# A nanobody against a Microviridae nonstructural protein

The surface covered by this nanobody is a patchwork of strands, loops and helical segments, mixing hydrophobic and charged side chains. It belongs to a nonstructural protein from unclassified Microviridae, possibly just one domain of it. All structures and binding outcomes here were computed, not measured.

Target sequence: MIIVSIKDLVADSFFEPKISANEAAAKRDFKLITTQPSDSLLYQRAEDFQMWKLGTWDNRTGTITMEPKLLEQGVKNDLRKQN

Starting nanobody: QVQLQESGGGLVQAGGSLRLSCTTSGLTSSIAALSWFRQAPGEEREFVGAIRWIGGRTDYADSVKGRFTISRDNAKNTFYLQMNSLKTEDTAVYYCAAELRSSWPSALFEGYWGQGTQVTVSS

Computed backbone of the complex, before any changes:
Amino acid sequence: MIIVSIKDLVADSFFEPKISANEAAAKRDFKLITTQPSDSLLYQRAEDFQMWKLGTWDNRTGTITMEPKLLEQGVKNDLRKQN
Amino acid sequence: QVQLQESGGGLVQAGGSLRLSCTTSGLTSSIAALSWFRQAPGEEREFVGAIRWIGGRTDYADSVKGRFTISRDNAKNTFYLQMNSLKTEDTAVYYCAAELRSSWPSALFEGYWGQGTQVTVSS
């Protein structure tokens, strides 16, 4: 399993870390959050955010290994239908 | 829990200025951003702008950029929307909102809303 977090490029900070099964699942979740219309800044300002892998989590040993990696860059949404 | 209360709405002539306040109370340690939204009758809610909790950086919708300014009081319980060069199309109910740092990945929006304050811009 991996440890992931969303980075806010404007605040230069990370959201609370979460566990994901793998990189593909993390990318899918990030795409859903940043492209599905909502009042969240993750949708309204999706270009300000990135999904990051922070490392790995071994649930058999309790071992965390740090391995920071950019997984996905947010892309600006077309907001015309939200207005 | 965070509670939000808007104030400062009213009637103002086009070209005028108005300052909205949003007072926050409760636990604020998990806030990612404080935002302003507006909704005119028959329209969908529109993002106006936000201030990031960490770093205090602001972002604005294109329709208000250069005219509206968001700021936060040093006392940390109030943030503001300064509205200058008001136009009749700025007429709306204005809402403040607090978005939490824990709002992902399981929720599209987790946060708290005020009840709104009316701004009416007359020509």

Numbering is sequential along each chain rather than by an antibody scheme, and residues are the binder's unless assigned to the target. Each mutant was made from, and compared with, the baseline: the best design up to that point.

## The CDR2 and CDR3 loops

The first mutant changed arginine 52 to tyrosine in CDR2. The starting design had no reliable placement on the target, so Arg52 had no known partners. Following this substitution, the nanobody was predicted to bind more weakly. Its placement was also uncertain, leaving no contacts to explain the loss.

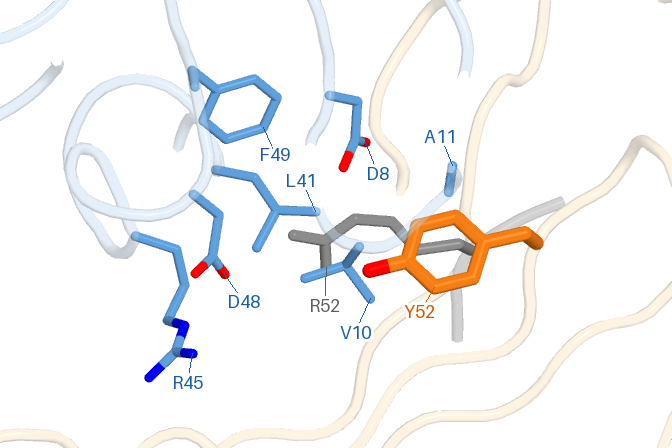
Arginine 52 to tyrosine near target Asp8, Val10 and Asp48, with the old side chain gray, the new one orange and target residues blue. In every panel, a dashed line is a polar contact in that particular model; the text follows the consensus of the predictions, so the two can differ.

In CDR3, glutamate 99 to leucine replaced an acid whose partners were likewise unknown. The substitution was neutral for predicted binding and was not kept. With neither design convincingly docked, the tie said little about this position.

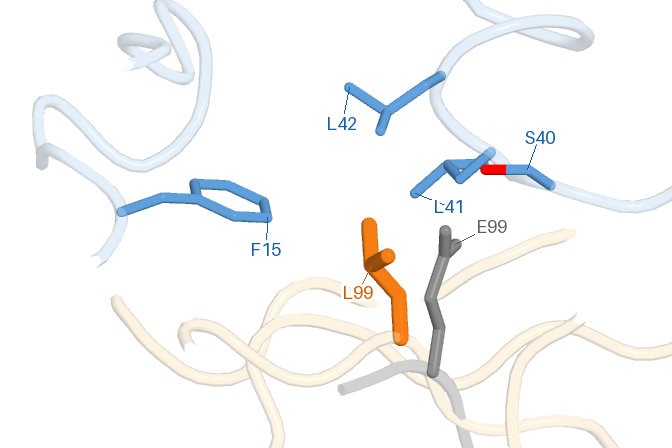
Glutamate 99 to leucine near target Ser40 and Leu41.

Phenylalanine 109 to isoleucine removed a CDR3 ring, again without assignable contacts. This mutant was computed to be comparable to the baseline. Its docking remained unresolved, and Phe109 stayed.

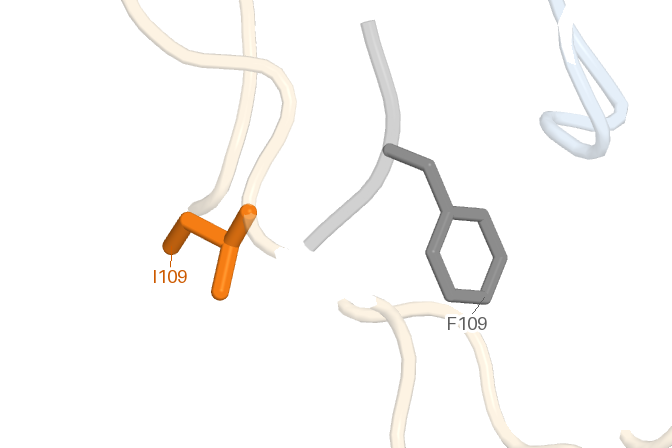
Phenylalanine 109 to isoleucine, with the old binder laid onto the new pose and no target residue close enough to draw.

Aspartate 59 to leucine took a charge from CDR2 of the same unplaced design. Afterward, the nanobody was expected to bind about as strongly as before. Leu59 did rest against target Arg45, but the contact brought no clear gain, and Asp59 stayed.

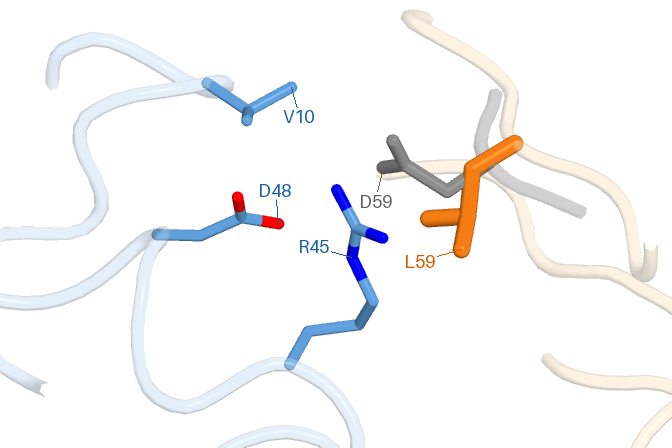
Aspartate 59 to leucine near target Val10, Arg45 and Asp48.

The next mutant combined isoleucine 54 to asparagine in CDR2 with arginine 101 to lysine in CDR3, neither with established partners. The pair was favorable for predicted binding and became the baseline. The complex now had a credible arrangement, though Asn54 only grazed target Ala11 and Lys101 made no consistent contact. These contacts did not explain the gain, and neither substitution could be credited alone.

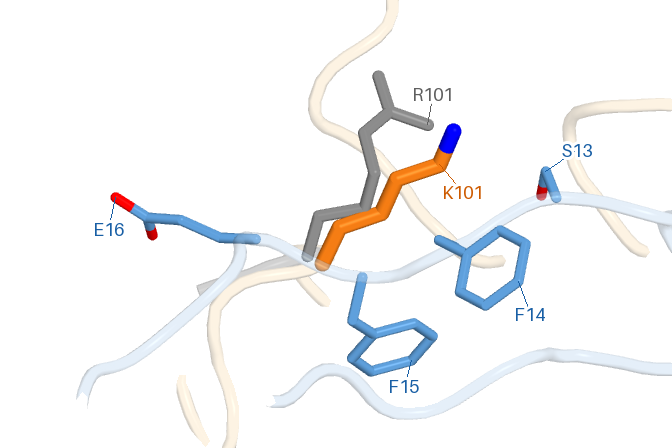
Arginine 101 to lysine near target Phe15 and Glu16.

## The target's hydrophobic patches and charged side chains

Alanine 33 to valine in CDR1 came with tryptophan 104 to phenylalanine in CDR3. Ala33 had brushed target Leu41, while Trp104 lay against target Ile6, Phe15, Lys18 and Met51. The double mutant was a weaker predicted binder than the baseline. Val33 pressed on target Leu41; Phe104 gained target Val4 but lost Phe15, and Pro105 reached target Ile33. The smaller ring may have fitted less well, but the two effects were not separated.

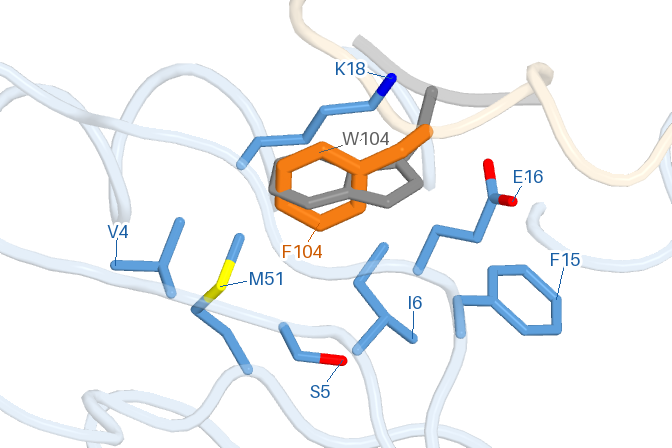
Tryptophan 104 to phenylalanine near target Ile6, Phe15, Lys18 and Met51.

Arginine 52 to valine was paired with aspartate 59 to tyrosine. Arg52 had formed salt bridges with target Asp8 and Asp48 and touched target Val10 and Leu41. Asp59 had bridged to target Arg45, despite lying near the like-charged target Asp48. Following these substitutions, predicted binding was far weaker. The pose became unreliable, plausibly because neither replacement could form a salt bridge.

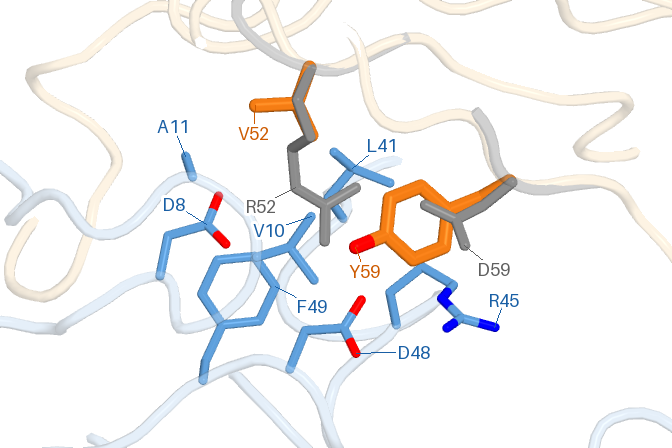
Arginine 52 to valine and aspartate 59 to tyrosine, laid onto the earlier pose near target Asp8, Arg45 and Asp48.

Arginine 52 to phenylalanine altered only the residue bridging target Asp8 and Asp48. It was strongly unfavorable for predicted binding. Again no dependable pose emerged. As with tyrosine and valine, the likely problem was a neutral side chain where two acids needed a positive partner.

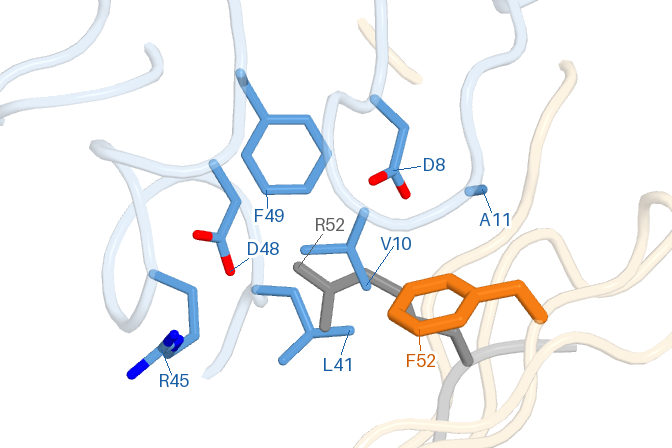
Arginine 52 to phenylalanine near target Asp8, Leu41 and Asp48.

Proline 105 to leucine changed a CDR3 residue resting on target Lys18. This mutant was a stronger predicted binder and became the baseline. Leu105 kept that contact, and Trp104 added one with target Pro17. Removing proline's backbone constraint may have let the loop settle, while leucine suited the hydrocarbon part of the lysine.

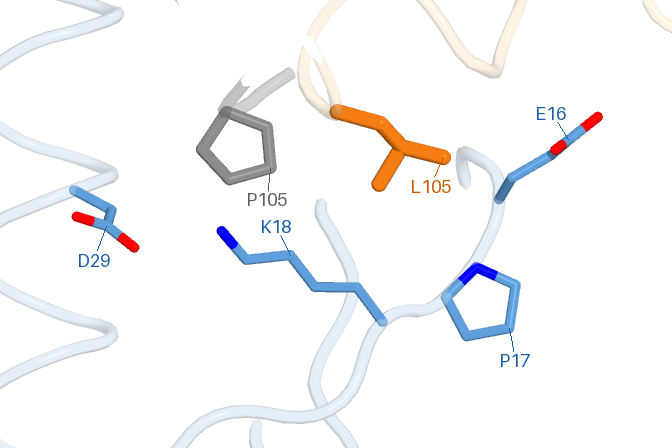
Proline 105 to leucine near target Pro17 and Lys18.

Phenylalanine 109 to glutamine replaced a ring that now lay against target Asp39 and Ser40. Afterward, the nanobody was predicted to bind much more weakly. Gln109 found no lasting partner. Framework Phe47 reached target Arg45, but Ala33 and Lys101 lost target Leu41 and Phe15, respectively. A flexible, polar side chain probably could not replace the ring's broad packing surface, even against polar residues.

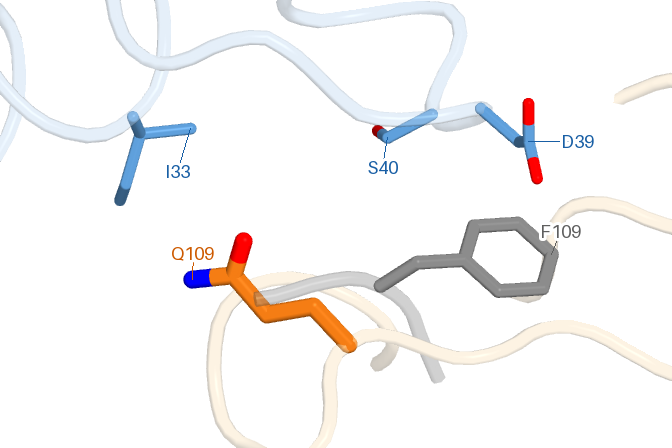
Phenylalanine 109 to glutamine near target Asp39 and Ser40.

Arginine 57 to lysine altered a CDR2 side chain touching target Val10. It was neutral for computed binding and was not kept. Lys57 preserved the contact, although Ala33 and Lys101 again lost theirs. Either long side chain apparently supplied enough hydrocarbon to meet the valine.

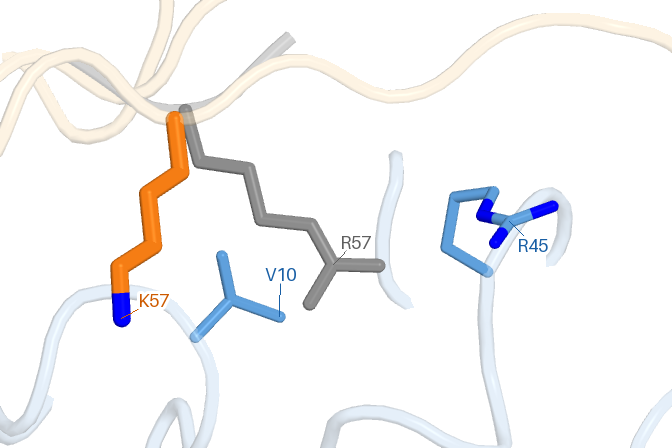
Arginine 57 to lysine near target Val10 and Arg45.

Glutamate 99 to histidine replaced a residue now hydrogen-bonded to target Ser40 and the backbone of target Leu41. This mutant was a far weaker predicted binder than the baseline. It could not be placed reliably, perhaps because histidine's ring could not reproduce the carboxylate's bonding geometry. The earlier tie with leucine had come from a design with no settled pose to lose.

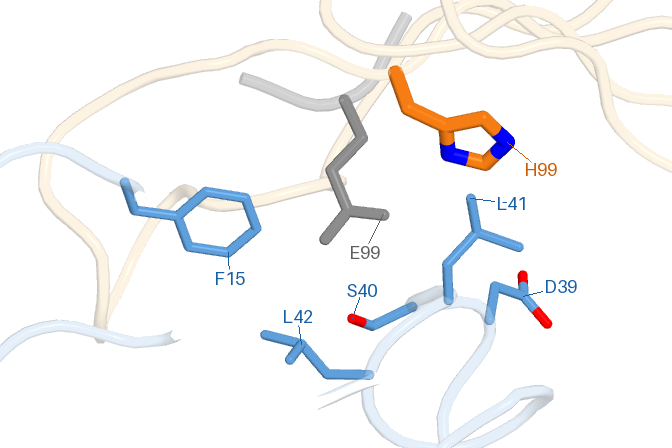
Glutamate 99 to histidine near target Ser40 and Leu41.

Alanine 50 to valine accompanied arginine 52 to asparagine in CDR2. Ala50 had touched target Leu41, and Arg52 still bridged target Asp8 and Asp48. Following both substitutions, predicted binding fell sharply. The pose became uncertain, as with the other Arg52 replacements. Losing the charge could have been enough, so the effect of Val50 remained unknown.

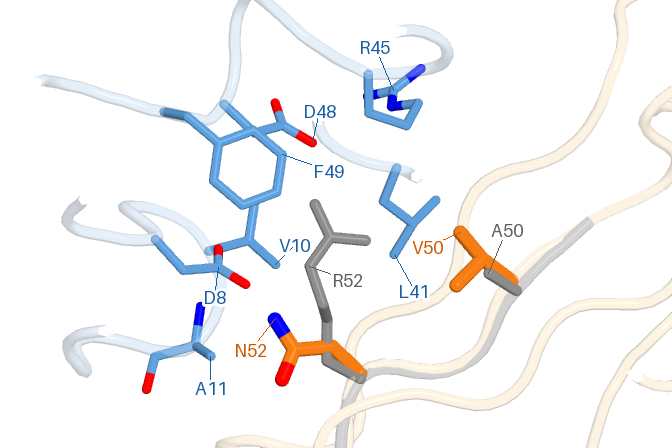
Alanine 50 to valine and arginine 52 to asparagine, laid onto the earlier pose near target Asp8, Leu41 and Asp48.

Tryptophan 104 to asparagine removed a side chain spanning target Val4, Ile6, Phe15, Lys18, Ile33 and Met51, among others. Trp104 had also hydrogen-bonded to the backbone of target Glu16. The substitution was unfavorable for predicted binding. Asn104 merely skimmed target Lys18 and Ile33, although Leu105 now reached target Ile6. This largely hydrophobic patch seemed to need a large ring to cover it.

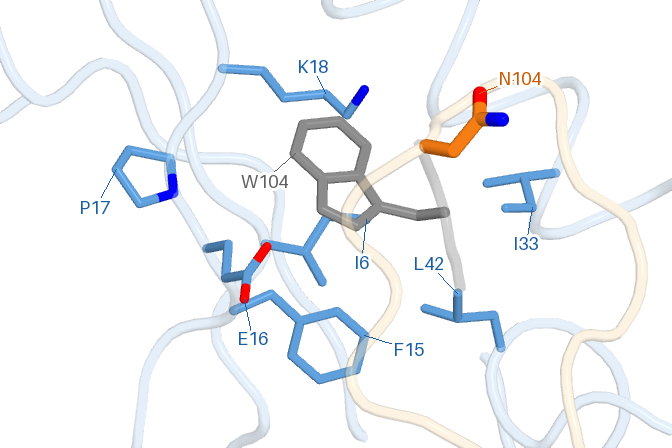
Tryptophan 104 to asparagine near target Ile6, Phe15, Lys18 and Ile33.

Alanine 33 to valine was then tested alone, with Ala33 sitting against target Leu41. The mutant was computed to be a weaker binder than the baseline. Val33 kept the contact, but Lys101 lost target Phe15, so the branched side chain may have displaced its neighbors. Valine could therefore also have contributed to the earlier loss alongside Phe104.

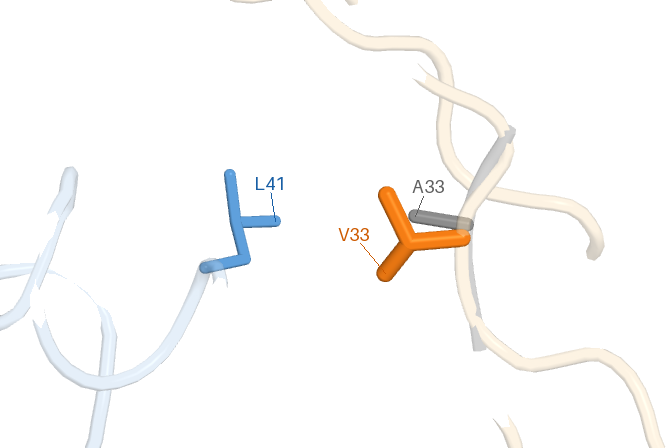
Alanine 33 to valine beside target Leu41.

## The target loops at Ala11, Ser40 and Lys18

Glycine 55 to asparagine added a side chain at a CDR2 position with no consistent target contact. Following this substitution, the nanobody was predicted to bind far more strongly, and it became the baseline. Asn55 hydrogen-bonded to the backbone of target Val10 and Ala11, and Asn54 also bonded to that of Ala11. In the framework, Phe47 met target Arg45 and Asp62 formed a salt bridge with target Lys76. Arg52 moved away from the like-charged target Arg45 and, like Ala33, lost target Leu41. The new hydrogen bonds probably anchored CDR2 and reseated the wider interface.

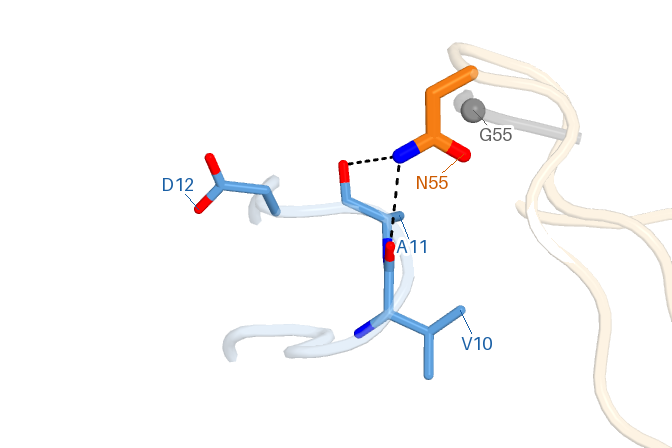
Glycine 55 to asparagine near target Val10, Ala11 and Asp12.

Asparagine 54 to serine came with glutamate 99 to isoleucine. Asn54 had bonded to the backbone of target Ala11, and Glu99 to target Ser40 and Leu41. The pair was very unfavorable for predicted binding. Ser54 only brushed target Ala11 and Ser13, while Ile99 nestled against target Phe15, Leu41 and Leu42, and Phe109 lost target Asp39. The new packing apparently could not offset the lost hydrogen bonds, though neither substitution was isolated.

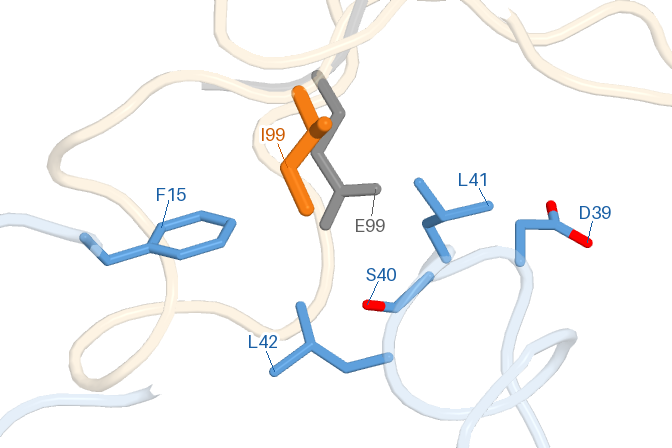
Glutamate 99 to isoleucine near target Phe15, Ser40, Leu41 and Leu42.

Asparagine 55 to lysine replaced the residue bonded to the backbone of target Val10 and Ala11. This mutant was a weaker predicted binder than the baseline. Lys55 still touched target Ala11 but made neither hydrogen bond, and the Phe47 and Asp62 contacts disappeared. That suggested the amide's bonding mattered more than simply filling the space.

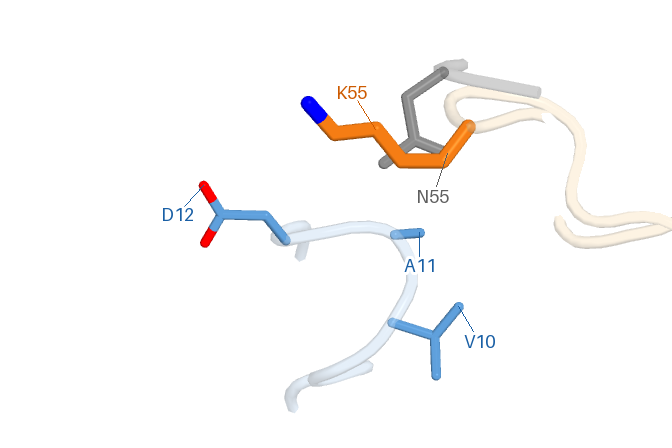
Asparagine 55 to lysine near target Val10, Ala11 and Asp12.

Leucine 105 to arginine changed the side chain resting on target Lys18. Afterward, the nanobody was expected to bind more weakly, and Leu105 stayed. Arg105 made only glancing contact with that lysine, plausibly because the two positive charges repelled.

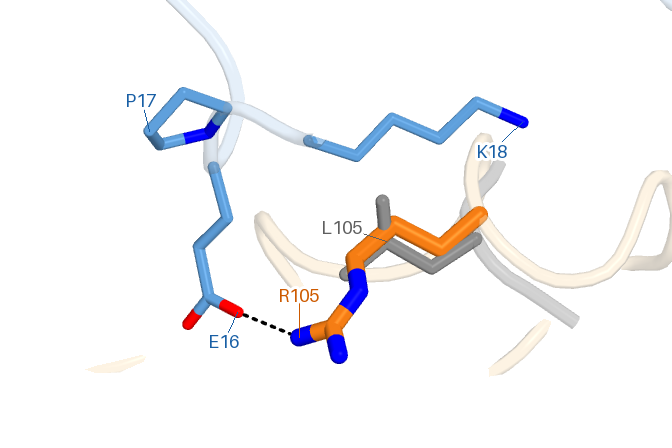
Leucine 105 to arginine near target Glu16, Pro17 and Lys18.

## What this surface wants from a binder

The best design carried isoleucine 54 to asparagine, glycine 55 to asparagine, arginine 101 to lysine and proline 105 to leucine. It was predicted to bind far better than the start, with a confidently modelled interface.

Final nanobody: QVQLQESGGGLVQAGGSLRLSCTTSGLTSSIAALSWFRQAPGEEREFVGAIRWNNGRTDYADSVKGRFTISRDNAKNTFYLQMNSLKTEDTAVYYCAAELKSSWLSALFEGYWGQGTQVTVSS

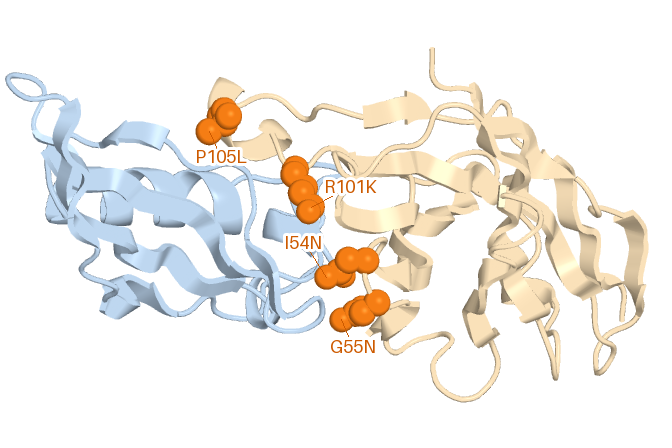
The final complex, with the target pale blue, the binder pale orange and side chains that differ from the start as orange spheres.

In CDR2, the predictions favored arginine at 52 to pair with target Asp8 and Asp48, and asparagine at 55 to bond with the backbone of target Val10 and Ala11. Asn54 joined that bonding but was never changed alone, and position 57 accepted either arginine or lysine.

In CDR3, they favored glutamate at 99 for hydrogen bonds to target Ser40 and Leu41, tryptophan at 104 across the hydrophobic patch, leucine at 105 against target Lys18, and phenylalanine at 109 over target Asp39 and Ser40.

They argued against neutral replacements for Arg52, polar replacements for Trp104 or Phe109, giving up the hydrogen bonds at 55 or 99, enlarging Ala33 to valine, and placing a positive charge at 105 beside target Lys18.